The binder covers a mostly helical surface of a CPBP family intramembrane metalloprotease from Leuconostoc, a surface rich in hydrophobic side chains with some charged ones among them. All structures here are computed models of the complex, and every binding outcome is a prediction drawn from them.

Target sequence: MNWVLPAIFGQTEDIGLNQQIIENMFHQGGIVSLLFKFDMVITAPIIEEIFYRGILFEEAKSLGKVVQFVWPTLVFAAIHSPSTPNQWTVYLTGGVLLMVIRLITKKLQYTVMFHMGHNLMSVMGL

Starting binder sequence: KSNAEIALEALQEKKEYYEDAKEEVEDSDDEDDKEEAALRFFLKIMKLLADFSDDVKDEIEESL

Predicted structure:
Amino acid sequence: MNWVLPAIFGQTEDIGLNQQIIENMFHQGGIVSLLFKFDMVITAPIIEEIFYRGILFEEAKSLGKVVQFVWPTLVFAAIHSPSTPNQWTVYLTGGVLLMVIRLITKKLQYTVMFHMGHNLMSVMGL
Amino acid sequence: KSNAEIALEALQEKKEYYEDAKEEVEDSDDEDDKEEAALRFFLKIMKLLADFSDDVKDEIEESL
Repeated sequence: MNWVLPAIFGQTEDIGLNQQIIENMFHQGGIVSLLFKFDMVITAPIIEEIFYRGILFEEAKSLGKVVQFVWPTLVFAAIHSPSTPNQWTVYLTGGVLLMVIRLITKKLQYTVMFHMGHNLMSVMGL
Repeated sequence: KSNAEIALEALQEKKEYYEDAKEEVEDSDDEDDKEEAALRFFLKIMKLLADFSDDVKDEIEESL
């Protein structure tokens, strides 16, 4: 049984054209490929977690705990432009998992670490 | 600049870079332009990350 967590945050295997584009970028090498991978694994998770699990989470606190959970999770999924119910499920599940980690640990760094680890596995093909 | 403004600016820069990069992969093979855009994006993101408040940076660093 393969890792369930990578499937939650990654694109589905059903999109063959997107997979071909990703493989071409990885095959390309050079500084563009390196910076692309660095952003996916390091900088994007940091920025996204600061915004969604830090800033939006705290700003929604006055609106109640349900809104505090749902709003950042919904926006996180929507910004990834899901086009199919399966893609919506993948991004919503990932957003829920990250929000649960935020609520349990009460620390942003753990959501950042989990997000970075997931994207590292995705980049490595795990 | 507030942490919210910094995060929004970084998200906007990332969105613009990825849209431009997708377009260049589909339409252009000019490697020098792609390298320059990637380096400009990287440097801008690093500067924005450095601009976050010490409280945010300390929270990120505590896990390490």

The binder has 64 residues and two helices. Helix 1 lies against target Phe36, Ile47, Phe51 and Ile55, while helix 2 runs from target Ile31 and Leu35, past Ile50, to Leu108 and Gln109. Each variant is built on and compared with the reference, the best design so far, which at first is the starting sequence.

S63Q lengthens a residue at the end of helix 2, where binder Ser63 rests against target Gln109 and Met113. The predicted effect is negative. The variant has no reliable placement on the target, so its contacts cannot be read, though glutamine may be too long for the space available in this arrangement.

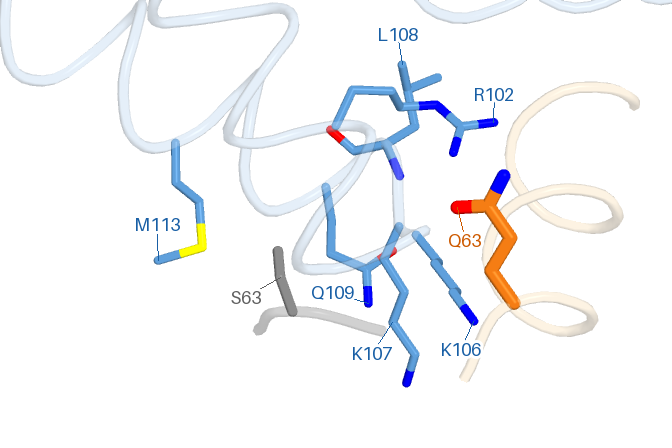
S63Q, overlaid on the earlier design's pose near target Leu108, Gln109 and Met113, with the old side chain gray, the new one orange and target residues blue. Only one of the repeated predictions is pictured each time, with dashes for its possible hydrogen bonds; the description keeps to bonds found in a majority of the models.

E26Q removes the charge of binder Glu26, a helix 1 residue with no lasting contact with the target. Predicted binding is essentially unchanged. Gln26 also stays clear of the target, which probably explains the indifference, and a new contact between binder Glu35 and target Val32 brings no evident benefit. The reference stays.

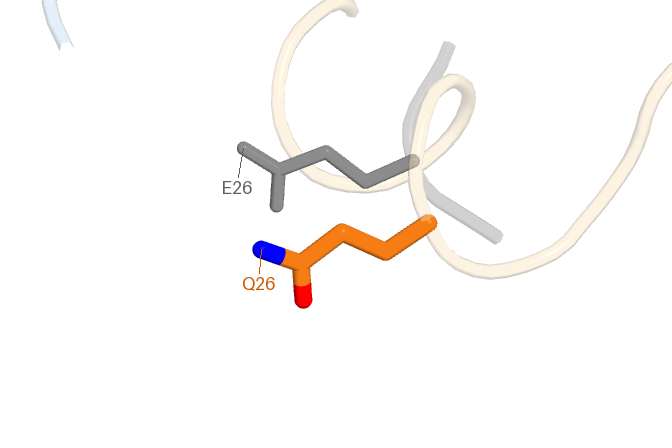
E26Q, with no target residue close enough to be drawn.

E35S shortens binder Glu35, which leans on target Ile31 from helix 2. The mutation is predicted to weaken binding, and the position of the binder becomes uncertain. The methylene groups of glutamate can cover a hydrophobic neighbour, and serine is likely too short to do so.

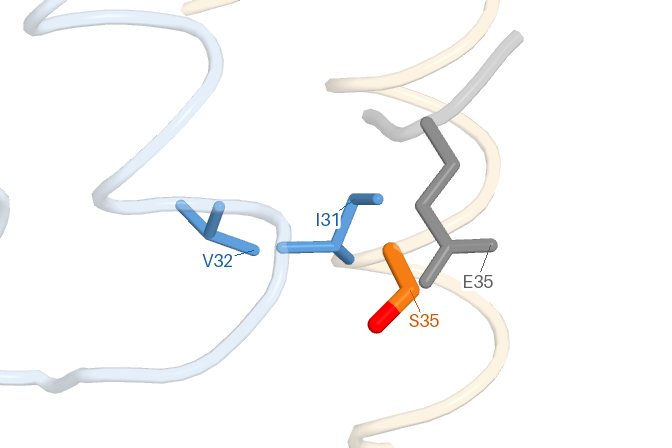
E35S beside target Ile31 and Val32.

K14S replaces binder Lys14, the helix 1 residue that forms a salt bridge with target Glu48. The modelled interaction gets weaker. No dependable pose emerges, but serine plausibly lacks the reach to engage the acidic side chains nearby.

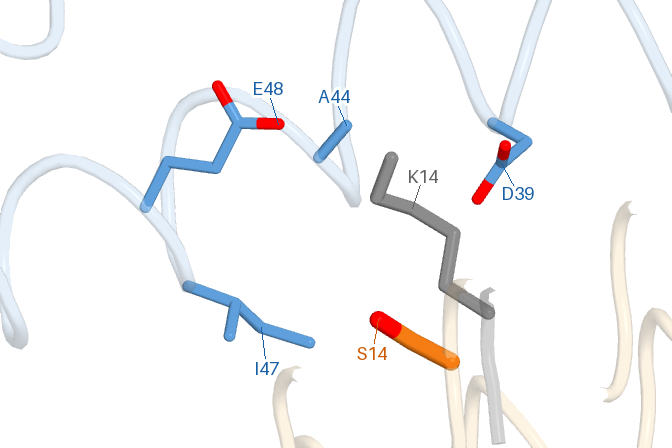
K14S among target Asp39, Ala44, Ile47 and Glu48.

L8F/Y18V/F52L alters both helices. In helix 1, binder Leu8 only grazes target Phe51, and binder Tyr18 lies on target Phe36 while hydrogen bonding to Asp39. In helix 2, binder Phe52 contacts target Ile50. The predicted effect is positive, and this variant becomes the reference.

The binder shifts on the target. Phe8 sits against target Phe51 and Ile79, Val18 just brushes Asp39, and Leu52 meets Ile47. Binder Lys14 trades its salt bridge with target Glu48 for one with Asp39, Leu11 reaches Glu48, and Ala21 reaches Phe36, while binder Ala4 and Ala10 lose their packing on target Ile55 and Ile47. Redistributing bulk may let the helices settle better, although this variant alone cannot apportion the credit.

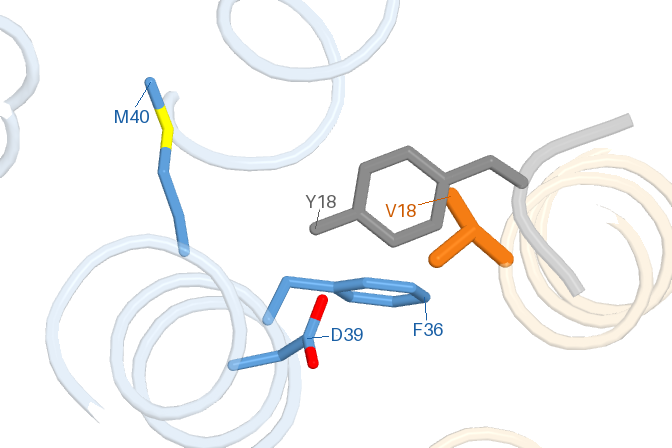
Y18V near target Phe36, Asp39 and Met40.

L52F restores the aromatic ring in place of binder Leu52, which touches target Ile47. This is predicted to weaken binding. Phe52 contacts both target Ile47 and Ile50, yet at the far end of the interface binder Val25 loses target Val32. Leucine is therefore preferred in this background, perhaps because the larger ring disturbs how the rest of the binder sits.

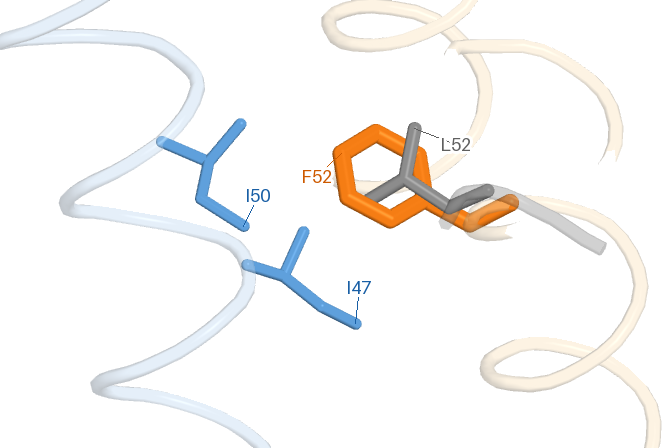
L52F against target Ile47 and Ile50.

E59N shortens and neutralizes binder Glu59, which lies against target Ile55 late in helix 2. The modelled interaction gets much weaker. Asn59 keeps no stable contact, and binder Ser63 loses both its packing and its backbone hydrogen bond with target Leu108, although binder Leu49 picks up target Thr43. Asparagine is a poorer helix former than glutamate, so it may loosen the whole end of the helix.

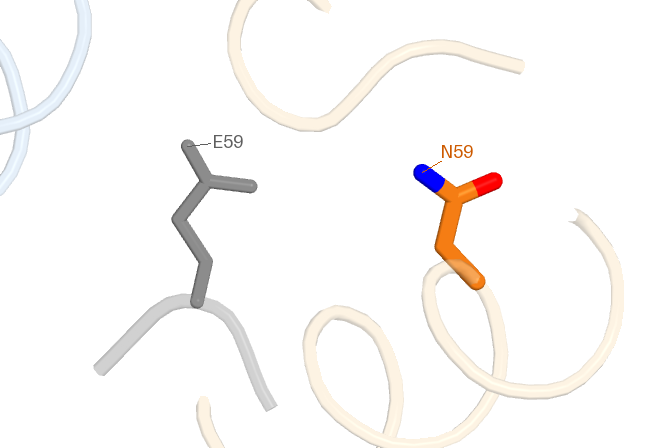
E59N, with the old binder overlaid on the new pose and no target residue near enough to be drawn.

K14H/K15I/A38M replaces binder Lys14, which pairs with target Asp39 and touches Ala44, and binder Lys15, which hydrogen bonds to the backbone of target Ile79. It also enlarges binder Ala38, set against target Val32 and Leu35 in helix 2. Together the mutations have a negative predicted effect.

His14 hydrogen bonds to target Asp39 and contacts Ala44 and Ile47, Met38 extends to Phe36, and Ile15 hardly reaches Ile79. Binder Leu11, Val25 and Glu35 each lose a contact, while Leu48 and Leu49 gain. The missing Lys15 hydrogen bond or crowding by methionine could be responsible, but the mutations cannot be separated.

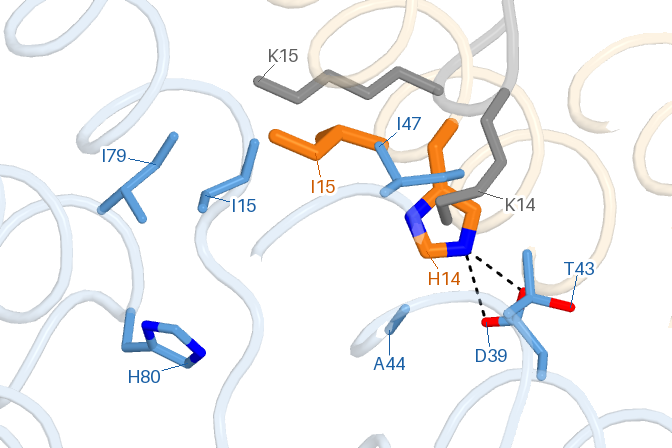
K14H and K15I, with target Asp39, Ala44, Ile47, Ile79 and His80 among the residues drawn.

K14N puts a neutral amide in place of binder Lys14, still salt-bridged to target Asp39 and touching Ala44. The mutation is predicted to strengthen binding, and the variant is the new reference. Asn14 hydrogen bonds to target Asp39 and lies against Ile47. Binder Ile45 and Leu48 gain contacts with target Asp39 and Ile47 respectively, while binder Glu35 loses Val32.

A compact amide may satisfy the aspartate without placing a charge next to hydrophobic surface, and it reaches further than the serine tried in the starting design. Histidine makes similar contacts, but its companion mutations prevent a direct comparison.

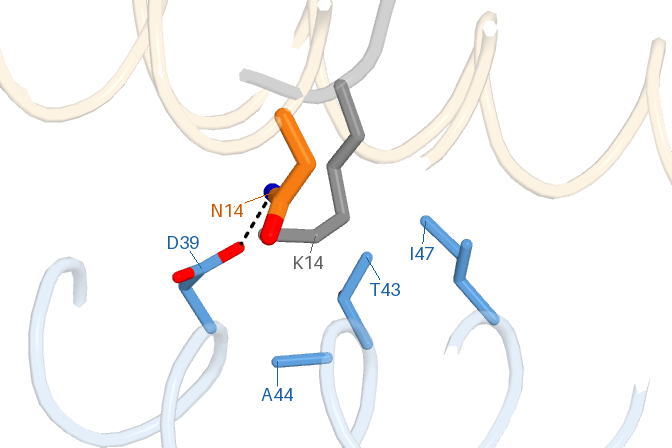
K14N among target Asp39, Thr43, Ala44 and Ile47.

A21F adds a ring where binder Ala21 faces target Phe36 from helix 1. The modelled interaction gets weaker. Phe21 contacts target Met25, Val32 and Phe36, and binder Lys22 and Val25 also reach Met25, but binder Val25 and Phe41 both lose Phe36. The ring seems to displace packing that alanine leaves room for.

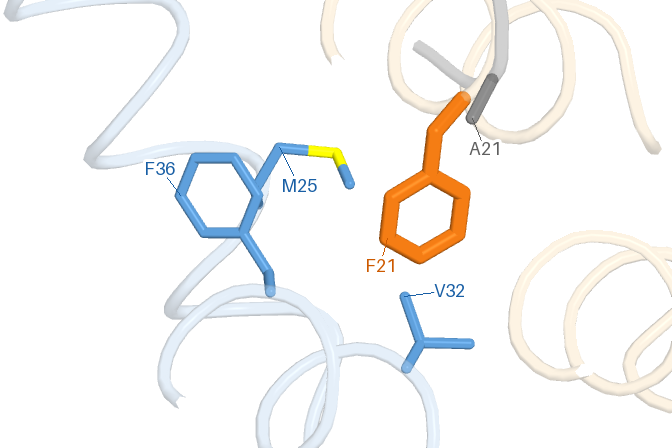
A21F beside target Met25, Val32 and Phe36.

K22V/A38I/L52M changes binder Lys22, in slight contact with target Phe36; binder Ala38, against Val32 and Leu35; and binder Leu52, which now touches both Ile47 and Ile50. The predicted effect is strongly negative. The model cannot place this variant with confidence. Valine and isoleucine branch at the beta carbon, which can strain a helix, and isoleucine may also crowd position 38, but no single cause is established.

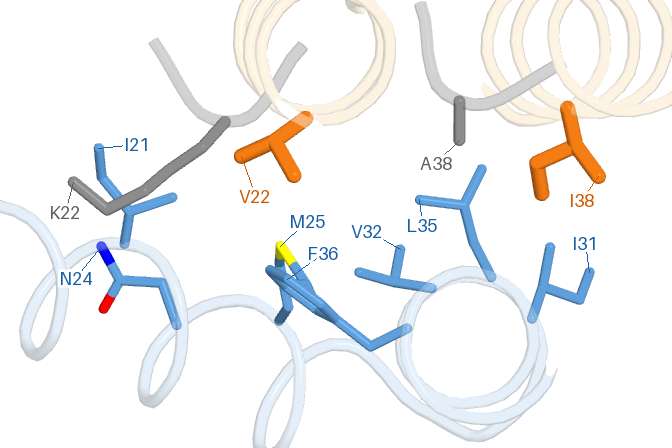
K22V and A38I, with target Met25, Ile31, Val32, Leu35 and Phe36 among the residues drawn.

A4K/F8N/E35R replaces binder Ala4, which skims target Phe51, Ile55 and Glu59; binder Phe8, which lies on Phe51; and binder Glu35, which lies on Ile31. The combination is predicted to weaken binding sharply. Lys4 contacts target Ile55 and forms a salt bridge with target Glu59, and Arg35 keeps Ile31. Asn8, however, has almost no contact with Phe51, and binder Ile45 loses target Asp39. Giving up the aromatic packing is a plausible cause, though untested alone, and the new salt bridge does not rescue the variant.

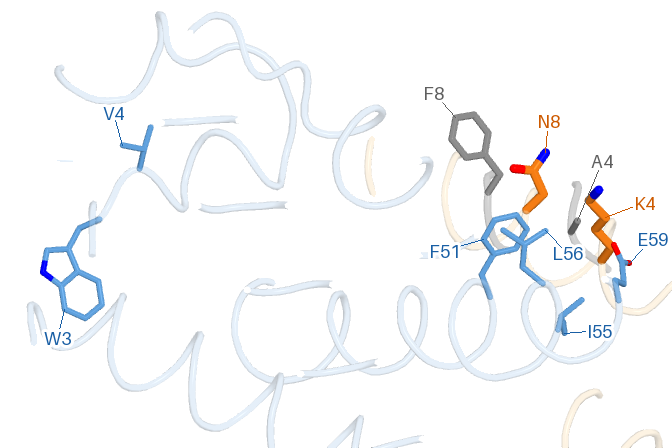
A4K and F8N, with target Phe51, Ile55 and Glu59 among the residues drawn.

A38M/E59M/I60M places methionines along helix 2, where binder Ala38 meets target Val32 and Leu35, binder Glu59 brushes Ile55, and binder Ile60 sits against Ile50 and Leu108. The modelled interaction becomes far weaker. With no trustworthy pose, contacts offer no explanation, although long side chains may fit poorly where compact ones already pack.

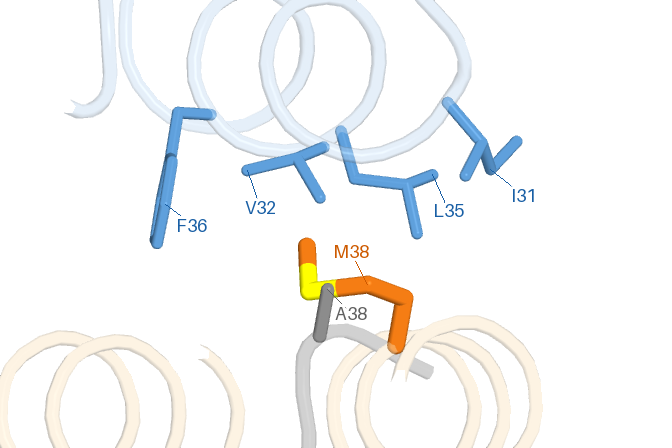
A38M near target Ile31, Val32, Leu35 and Phe36.

E26D/A38K/S63H changes binder Glu26, away from the target; binder Ala38, on target Val32 and Leu35; and binder Ser63, which touches target Leu108 and shares a backbone hydrogen bond with it. The predicted effect is large and negative, and the binding pose is again unresolved. Lysine at 38 would bring both bulk and charge to a hydrophobic patch, but the other mutations may contribute.

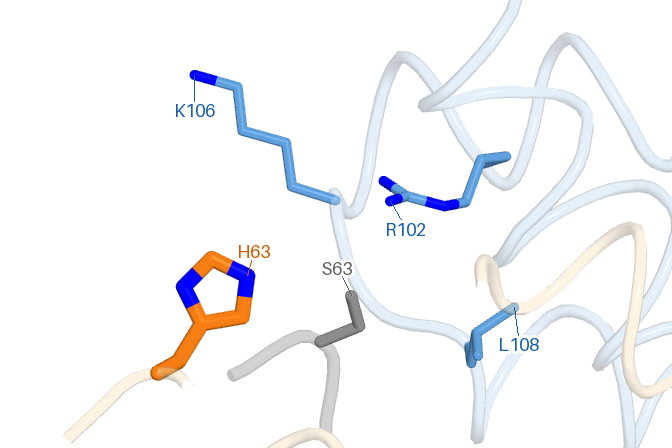
S63H, overlaid on the earlier design's pose near target Arg102, Lys106 and Leu108.

S63Q is now made in the current reference, where binder Ser63 lies against target Leu108 and bonds to it through the backbone. It is predicted to strengthen binding greatly, and the variant becomes the reference. Gln63 keeps that backbone bond, adds hydrogen bonds to target Arg102 and the backbone of Gly54, and packs against Gly54 and Glu58. The backbone of binder Leu64 also gains a hydrogen bond to target Lys107.

The same mutation had a negative predicted effect in the starting design, where position 63 faced target Gln109 and Met113. The intervening mutations appear to have brought it within reach of partners that suit a long amide able to both donate and accept hydrogen bonds.

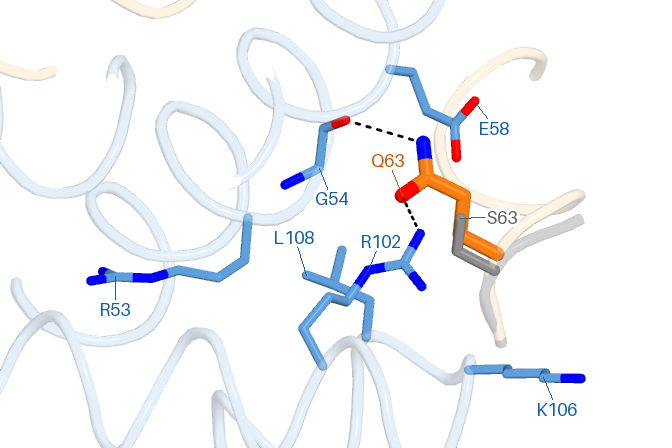
S63Q, with target Gly54, Glu58, Arg102 and Leu108 among the residues drawn.

L64N changes the binder's terminal residue, Leu64, which rests on target Gln109 and hydrogen bonds through its backbone to Lys107. The modelled interaction gets much weaker. Asn64 holds no persistent contact, binder Gln63 loses its backbone bond to target Leu108, and binder Ile45 loses target Asp39. The leucine side chain probably holds the tail where those backbone bonds can form.

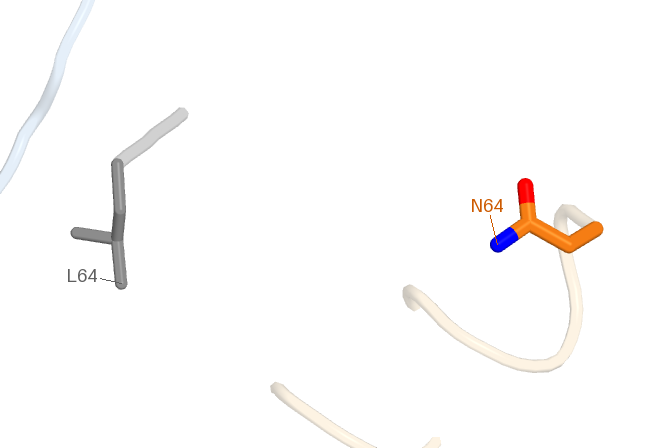
L64N, with the old binder overlaid on the new pose and no target residue within drawing range.

A7S/K22T/E31I replaces binder Ala7 and Lys22 in helix 1, which contact target Phe51 and Phe36 respectively, and binder Glu31 in helix 2, which grazes target Val32. The predicted effect is strongly negative. No convincing pose is found, leaving the cause open. Serine puts a hydroxyl against a hydrophobic ring, and threonine lacks the long aliphatic stem of lysine, so either could cost packing.

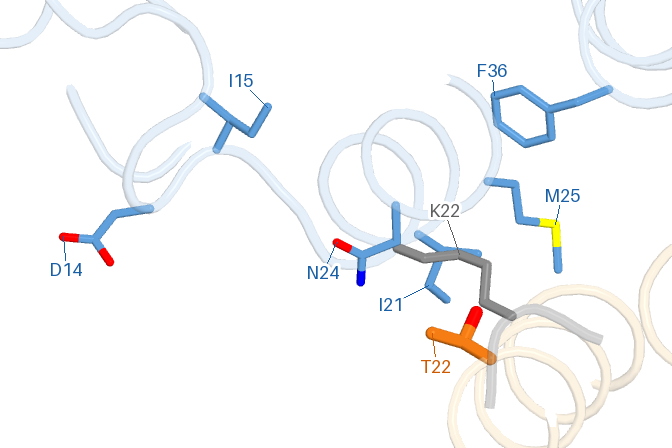
K22T, with target Ile21, Asn24, Met25 and Phe36 among the residues drawn.

The best design overall carries L8F/K14N/Y18V/F52L/S63Q. It is predicted to bind far more strongly than the starting design, and its interface is modelled with confidence.

Final binder sequence: KSNAEIAFEALQENKEYVEDAKEEVEDSDDEDDKEEAALRFFLKIMKLLADLSDDVKDEIEEQL

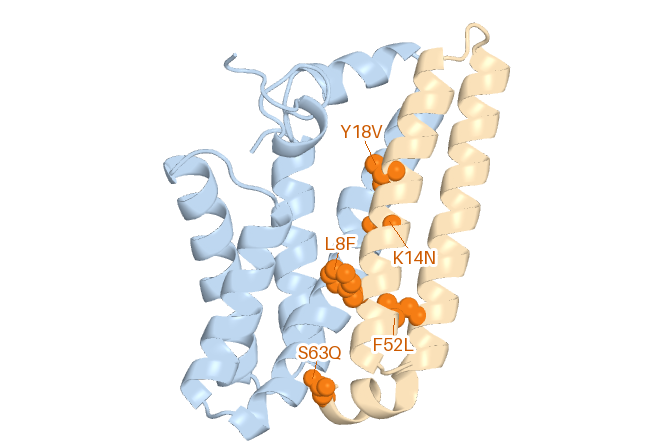
The whole final complex, with the target pale blue, the binder pale orange and the side chains that differ from the start as orange spheres.

The predictions favor a binder that covers this target's hydrophobic surface with side chains of well-matched size. Binder Ala7, Phe8 and Leu11 gather around target Phe51, and binder Leu48 and Leu52 lie on target Ile47, with leucine preferred over phenylalanine at 52. Binder Phe41, Phe42 and Ile45 cover the stretch from target Leu35 to Thr43, and binder Ile60 spans target Ile50 and Leu108. Alanine suits binder position 21 beside target Phe36. It also appears the safer choice at 38, though larger residues there were only tried alongside other mutations.

The favored polar contacts come from amides: binder Asn14 at target Asp39 and, once the binder sits appropriately, Gln63 at target Gly54 and Arg102. Binder Leu64 appears to secure the tail against the target loop and adjoining helix from Lys107 to Gln109. The predictions argue against shortening binder Glu35 or Glu59, making position 64 small and polar, or adding bulk at 21 and 52, where new local contacts come with lost packing elsewhere.